# Mutations in a minibinder for a Pseudonocardiaceae MarR-type protein

The target was an HTH marR-type domain-containing protein from Pseudonocardiaceae.

Target sequence: MTASRVLVAVAARSLAAAGDVTLPQYRALVVLATRGPQRGIDLAEALGVNPSSATRLLDRLSRGGLIRRTRLRADRRAVRVALSPTGRQLVAEVTQRRRREVEQLMRALPAEQHQLVVTALHAIADAAGEAPERDLAVGLGW

Starting binder sequence: MSIELKAFLREAKESLETIKKLMAKGKSKAVDVLDRLIDLQQAYIMMRQGDASKEEKAKARKVYEDIANYFFNWLSQ

Predicted structure:
Amino acid sequence: MTASRVLVAVAARSLAAAGDVTLPQYRALVVLATRGPQRGIDLAEALGVNPSSATRLLDRLSRGGLIRRTRLRADRRAVRVALSPTGRQLVAEVTQRRRREVEQLMRALPAEQHQLVVTALHAIADAAGEAPERDLAVGLGW
Amino acid sequence: MSIELKAFLREAKESLETIKKLMAKGKSKAVDVLDRLIDLQQAYIMMRQGDASKEEKAKARKVYEDIANYFFNWLSQ
């Protein structure tokens, strides 16, 4: 078992999207799972995306049945965003799978290889960050 | 500072605080720490896909590297 296989597995987990969701979509769901319901603008700030990108992201998540949106009565531009039951299920399943894979990696890695894994993780993350969003899975064998 | 870097630095700060609490509970929490580092890596990837400058991307990389090395140095003890 080589360091390159470990790196591919970690990169796959860092880009894990269950089914058809993209990394930004998955990141939004995780924020909602950990922080609870958010205003759309606060979610955009947490994700580091501009409001128009956040709106498109939320539209896709809503069409997928993963979130629910309601307009706030005091400000019609403001929306409250929460996970749907399907969205909660997806996050739970991905998180459980990732945790089991992390447990397997930690058992398999001798301590002297941990620094090599860190170096390789940074290189893969930099390469993944340069690719267009939709090409990440193809470029990394996902 | 770009919105991308600002969001990443906030996530990194929160992650480091969480990682320190987990590490204080002992090495039985190492899996939980690595899982949190993977979340931070995803935030870093997302930041790099945005409009941050080369200099901001390098800063974010250094912050991520420092946190990851902090954990792996602790784990190696």
């Amino acid at each position: 078992m080589t360091a390159s296989r470990v790196l591919v597995a970690v990169a796959a987990r860092s880009l894990a999207a269950a089914g058809d969701v993209t990394l930004p979509q998955y990141r939004a769901l995780v924020v909602l799972a950990t922080r609870g319901p958010q205003r759309g603008i606060d979610l955009a700030e947490a994700l580091g995306v501009n409001p128009s990108s956040a709106t498109r992201l939320l539209d896709r998540l809503s069409r997928g049945g993963l979130i629910r949106r309601t307009r706030l009565r005091a400000d019609r531009r403001a929306v409250r965003v929460a996970l749907s039951p399907t969205g909660r299920q997806l996050v739970a399943e991905v998180t459980q799978r990732r945790r089991r894979e992390v447990e397997q990696l930690m058992r398999a890695l001798p301590a002297e290889q941990h620094q090599l894994v860190v170096t390789a993780l940074h290189a893969i993350a930099d390469a993944a960050g340069e690719a267009p969003e939709r090409d990440l899975a193809v470029g990394l064998g996902w | 500072m770009s919105i991308e870097l600002k969001a990443f630095l906030r996530e990194a700060k929160e992650s480091l605080e969480t990682i320190k609490k987990l590490m204080a509970k002992g090495k039985s929490k190492a899996v939980d720490v690595l899982d949190r580092l993977i979340d931070l890596q995803q935030a870093y990837i997302m930041m790099r896909q945005g409009d941050a400058s080369k200099e901001e991307k390098a800063k974010a990389r250094k912050v991520y590297e420092d946190i990851a090395n902090y954990f792996f140095n602790w784990l190696s003890q």

Every structure and binding effect described here was computed, not measured.

## I3→K and R10→K

Together, I3→K and R10→K sharply reduced predicted target engagement relative to the parent sequence, the best design so far. On binder helix 1, K3 kept the isoleucine's contacts with target loop residues G48, V49 and N50. R10 had formed a salt bridge with target E45, whereas K10 sat near the positively charged target R35. The lost bridge or the new charge against the loop may have been responsible.

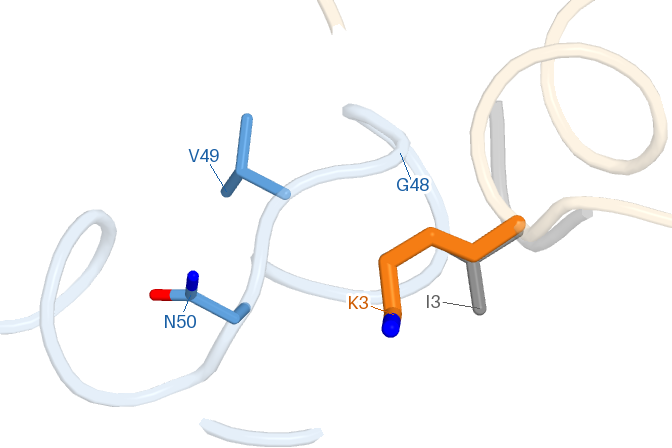
I3→K beside target G48, V49 and N50, with the old side chain gray, the new one orange and target residues blue. Dashes in these pictures mark polar contacts in a single prediction; the text counts only contacts that most of the models share.

## Q49→F and F72→V

With Q49→F and F72→V, the binder's modelled hold on the target was essentially unchanged. On helix 2, Q49 had only grazed the region around target G129, while F49 rested against target W142. On helix 3, V72 retained target V118 and exchanged H114 for Q115, but binder L75 lost target M106. Neither mutation was kept.

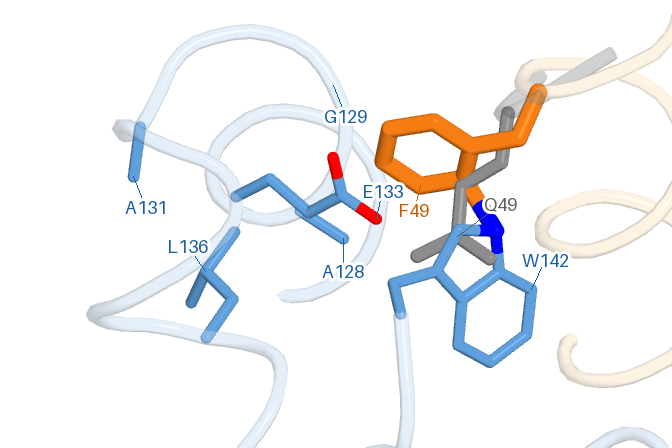
Q49→F with target A128, G129, A131, E133, L136 and W142.

## E4→D

E4→D registered as a large regression in computed binding. Binder E4, on helix 1, had merely brushed target G48, yet the variant could not be placed reliably on the target. Aspartate favors helices less than glutamate does, but the contacts did not explain so large a loss.

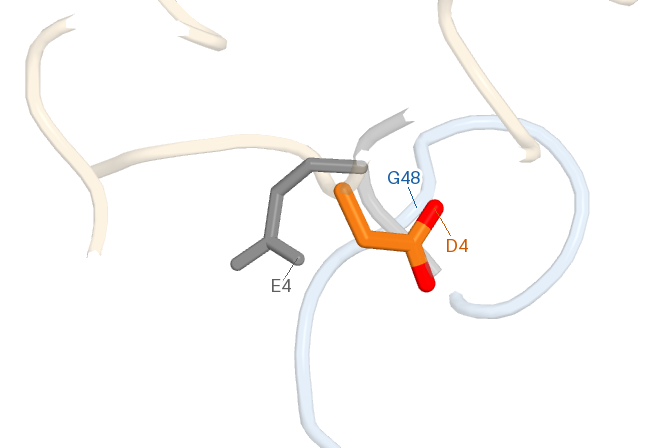
E4→D near target G48.

## Q42→R

Against the parent sequence, Q42→R was predicted to give a far poorer binder. On helix 2, Q42 had hydrogen-bonded to the backbone of target S14 and leaned against target L23. With arginine, no dependable complex emerged, suggesting that this site could not accommodate a longer, charged side chain.

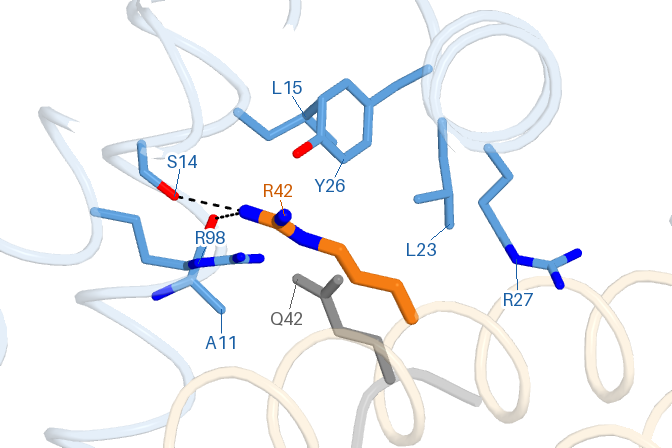
Q42→R among target S14, L15, L23, Y26, R27 and R98.

## M46→L and L75→I

M46→L with L75→I amounted to a neutral change in predicted binding and was not retained. On helix 2, leucine preserved the methionine's contacts with target P24, R27 and L47, as befitted a similar nonpolar residue. On helix 3, L75 had lain against target M106 and H114, whereas I75 only skimmed H114.

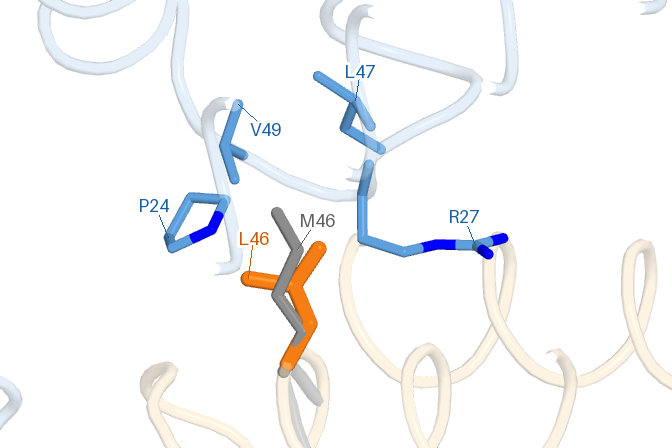
M46→L beside target P24, R27, L47 and V49.

## I38→E

Computed binding after I38→E was much weaker. Binder I38, on helix 2, had nestled against target S14 and R98, and the variant had no trustworthy bound position. Burying a carboxylate probably cost more than the nearby arginine could repay.

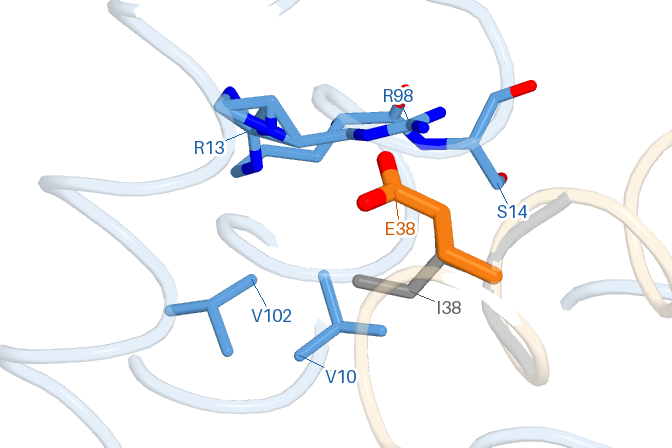
I38→E laid onto the earlier design's pose, with target V10, R13, S14, R98 and V102.

## F72→A

F72→A improved predicted target engagement and entered the parent sequence. Alanine kept target V118 and met Q115 in place of H114. On helix 2, binder L34 gained target V117 and binder I38 gained target L15, although binder I45 lost target A125.

Removing the ring may have let the binder settle better. Valine had made the same contacts without a gain, but it was larger than alanine and came paired with Q49→F.

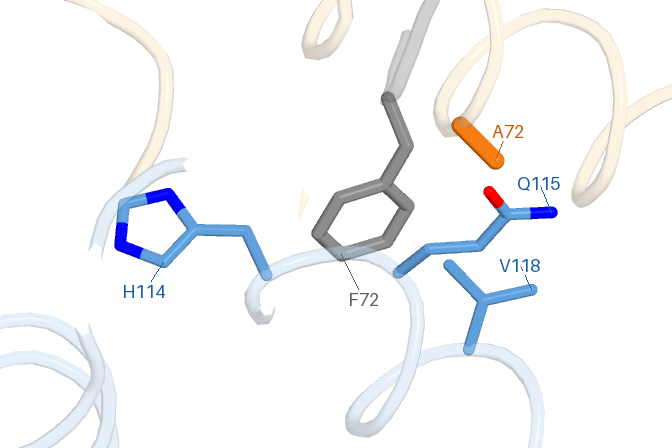
F72→A beside target H114, Q115 and V118.

## D35→L and F71→V

With D35→L and F71→V, the modelled hold tightened, and both were carried forward. On helix 2, D35 had formed a salt bridge with target R98; L35 instead lay along target R98 and R99, whose hydrocarbon stems can offer a nonpolar surface. On helix 3, the smaller V71 eased away from target V118, which binder L37 now reached. Binder Q41 gained contact with target L15, and binder Q42 hydrogen-bonded to that residue's backbone. Neither mutation could be credited alone.

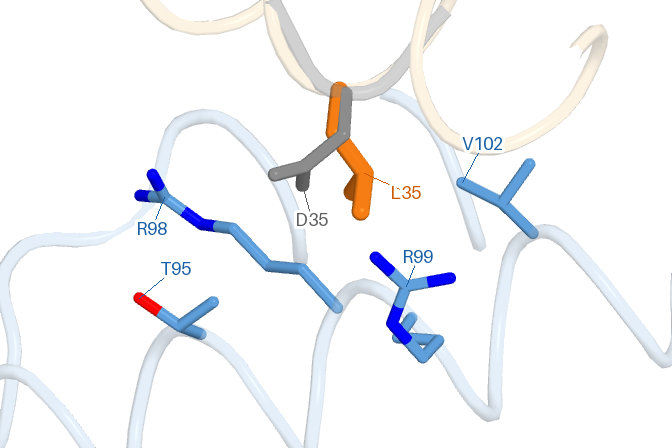
D35→L with target T95, R98, R99 and V102.

## E14→F

E14→F registered no real change in computed binding and was set aside. Binder E14, on helix 1, had paired with target R35, while phenylalanine found no lasting partner. That salt bridge apparently contributed little by itself.

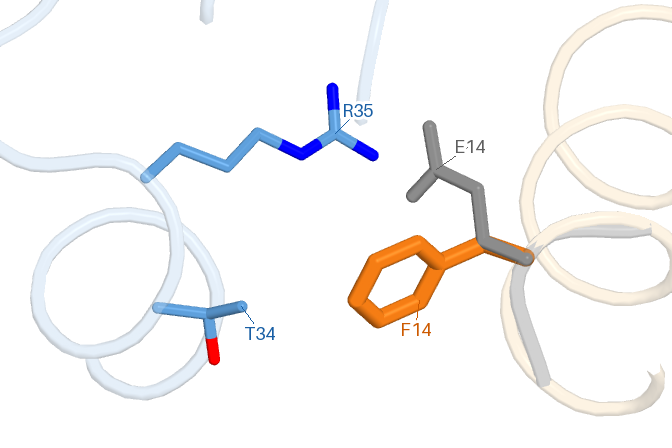
E14→F near target T34 and R35.

## I38→W

Against the parent sequence, I38→W was predicted to leave binding about the same, so isoleucine stayed. Binder I38 had by now come to rest on target L121; tryptophan kept that contact and added target S14, R98 and V102. However, binder Q41 and Q42 lost their links to target L15, perhaps cancelling the benefit of the larger surface.

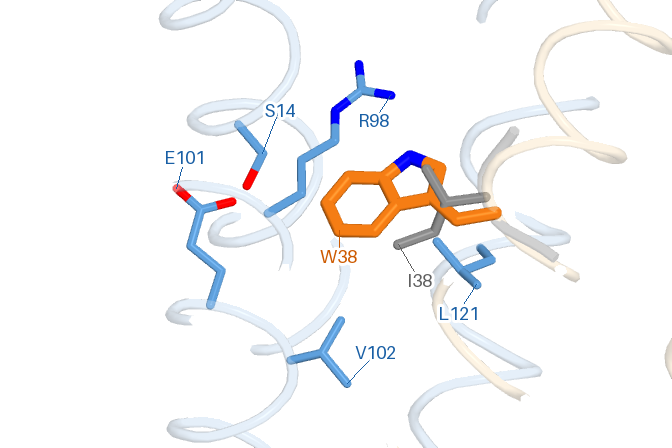
I38→W among target S14, R98, E101, V102 and L121.

## R48→M

R48→M amounted to a neutral mutation for predicted binding and was not kept. On helix 2, methionine still met target G129 but gave up salt bridges with target D126 and E130. These may have been worth little, as is common where water competes for charged groups.

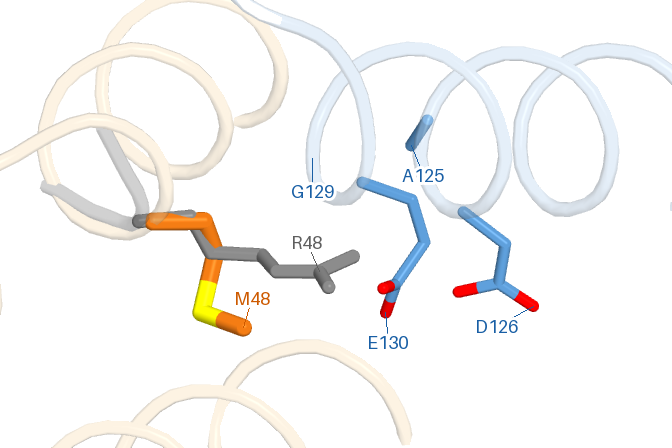
R48→M beside target A125, D126, G129 and E130.

## E11→K

Computed binding after E11→K was much the same, and glutamate remained. On helix 1, E11 had bridged to target R27 and R35, whereas lysine put a like charge near R27. Binder D39 formed a salt bridge with that arginine instead, which possibly compensated.

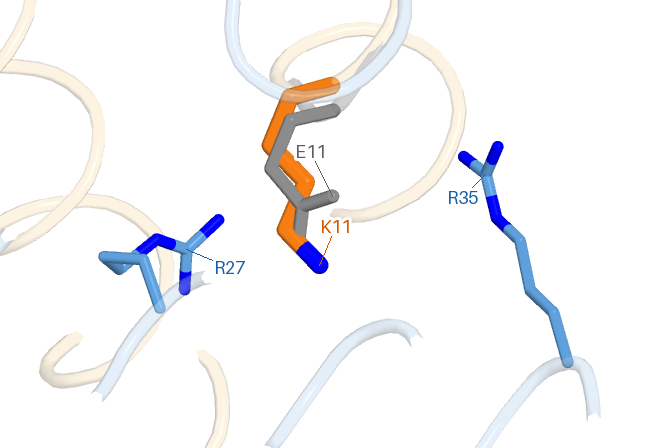
E11→K near target R27 and R35.

## I3→F and L35→W

I3→F with L35→W greatly reduced predicted target engagement. Binder F3 kept target G48 and V49 but left N50 for A44 and E45, while binder W35 added target T95 to R98 and R99. Binder E11 and E14 lost their salt bridges to target R35, and binder V31 traded target V102 for M106. Either bulky ring may have disturbed the fit.

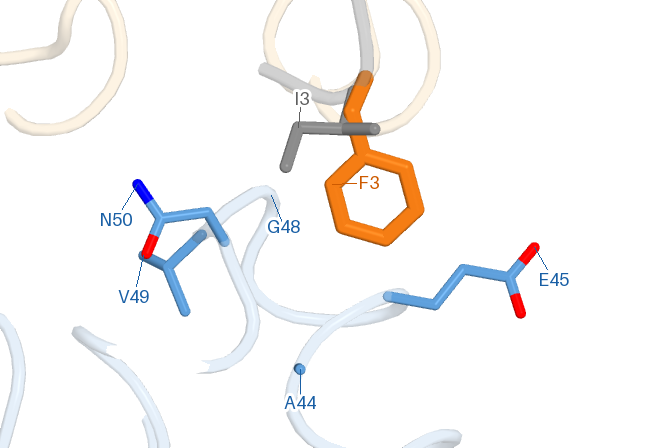
I3→F with target A44, E45, G48, V49 and N50.

## E11→R and Y64→R

With E11→R and Y64→R, the modelled hold scarcely changed, and neither was adopted. On helix 3, Y64 had only lightly met target L121 and H122; R64 hydrogen-bonded to H122 and paired with target D126. Meanwhile, binder R11 faced like charges at target R27 and R35, and binder Q41 lost target L121. Gains and losses may have balanced.

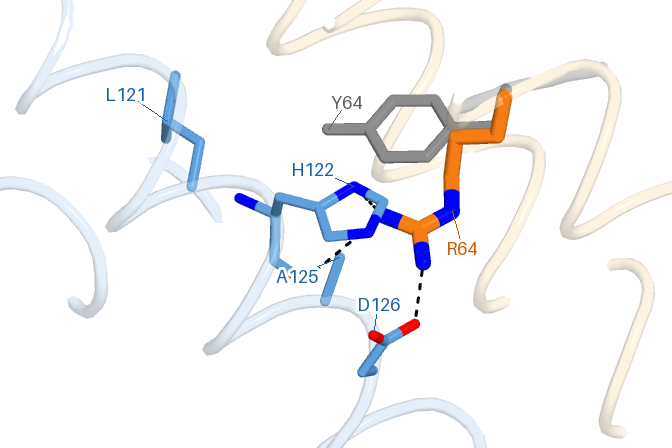
Y64→R beside target L121, H122, A125 and D126.

## E4→S and M46→E

E4→S with M46→E registered as a large regression in computed binding. Binder S4, like the glutamate, hardly reached target G48. Binder E46 kept target P24 and formed a salt bridge with target R27, but lost target L47. Binder I3 also left the target's G48–N50 loop, as binder M1 moved onto target P24, V49 and L57. Charge on a largely nonpolar patch was a plausible cause, but the earlier sensitivity of position 4 left the blame uncertain.

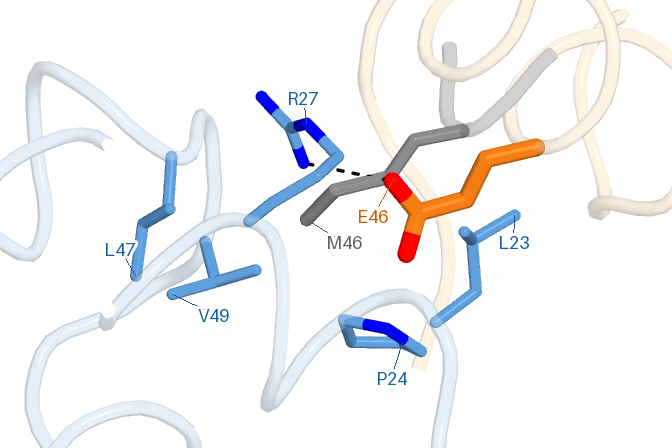
M46→E among target L23, P24, R27, L47 and V49.

## M46→L

Against the parent sequence, M46→L alone was predicted to give a comparable binder, and methionine stayed. Leucine held target P24 and R27 while losing L47, so that last contact seemed dispensable with a nonpolar side chain here.

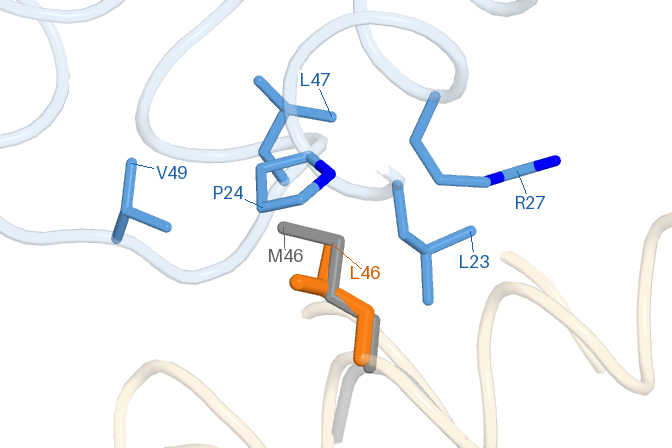
M46→L with target L23, P24, R27, L47 and V49.

## Q41→T

Q41→T amounted to an upgrade in predicted binding and was kept. On helix 2, Q41 had touched target L15, L121 and A125 and hydrogen-bonded to the L121 backbone. Threonine retained only L15, but binder L37 gained target L121 and binder Q42 settled against target L15. Binder D39 exchanged a hydrogen bond to target R27 for a salt bridge, while binder Q42 lost its bond to target R98. The shorter side chain may have let its neighbors approach more closely.

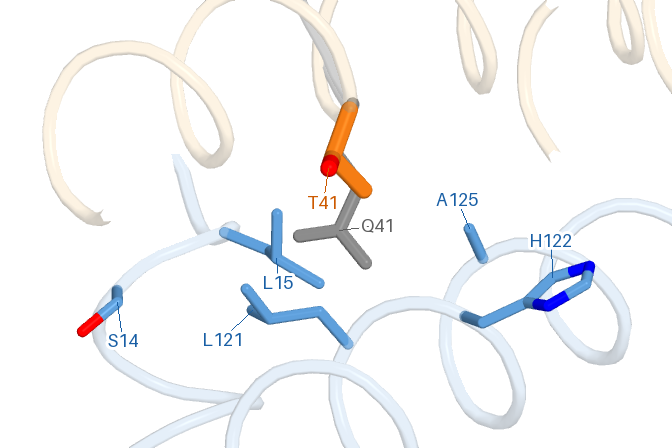
Q41→T among target S14, L15, L121, H122 and A125.

## The resulting binder and the target's preferences

The best design combined D35→L, Q41→T, F71→V and F72→A. Its interface was modelled with confidence, and its predicted binding was far better than that of the start.

Final binder sequence: MSIELKAFLREAKESLETIKKLMAKGKSKAVDVLLRLIDLTQAYIMMRQGDASKEEKAKARKVYEDIANYVANWLSQ

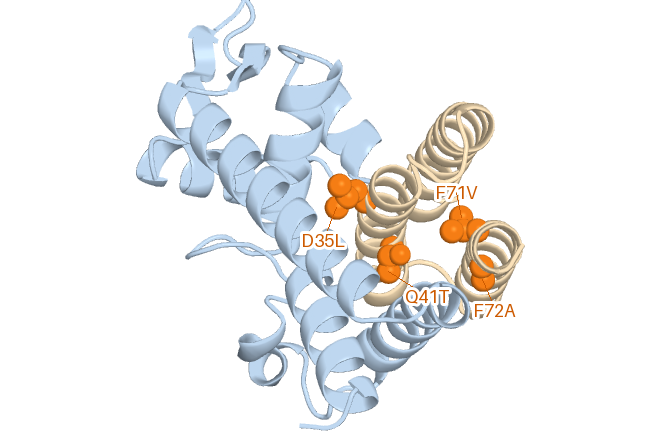
The final complex, with the target pale blue, the binder pale orange and side chains differing from the start as orange spheres.

The predictions favored a largely nonpolar face on binder helix 2. There, V31, L34 and L35 covered target R98, R99, V102 and M106; binder L37 and I38 met target L121; and binder I45 and M46 gathered around target L23. Glutamine suited position 42, where it bonded to the target backbone. Small side chains were favored at 41 and 72, as was leucine at 35 together with valine at 71. On helix 1, the best design retained I3 against the target loop, with E4 beside it.

The predictions disfavored glutamate at binder position 38, arginine at 42 and aspartate at 4, along with the pairs K3/K10, F3/W35 and S4/E46. Tryptophan at 38 and leucine at 46 were merely tolerated, and the salt bridges from 11, 14 and 48 each appeared dispensable. Overall, the modelled target seemed to reward a close fit along helix 2 more than added bulk or extra charge pairs.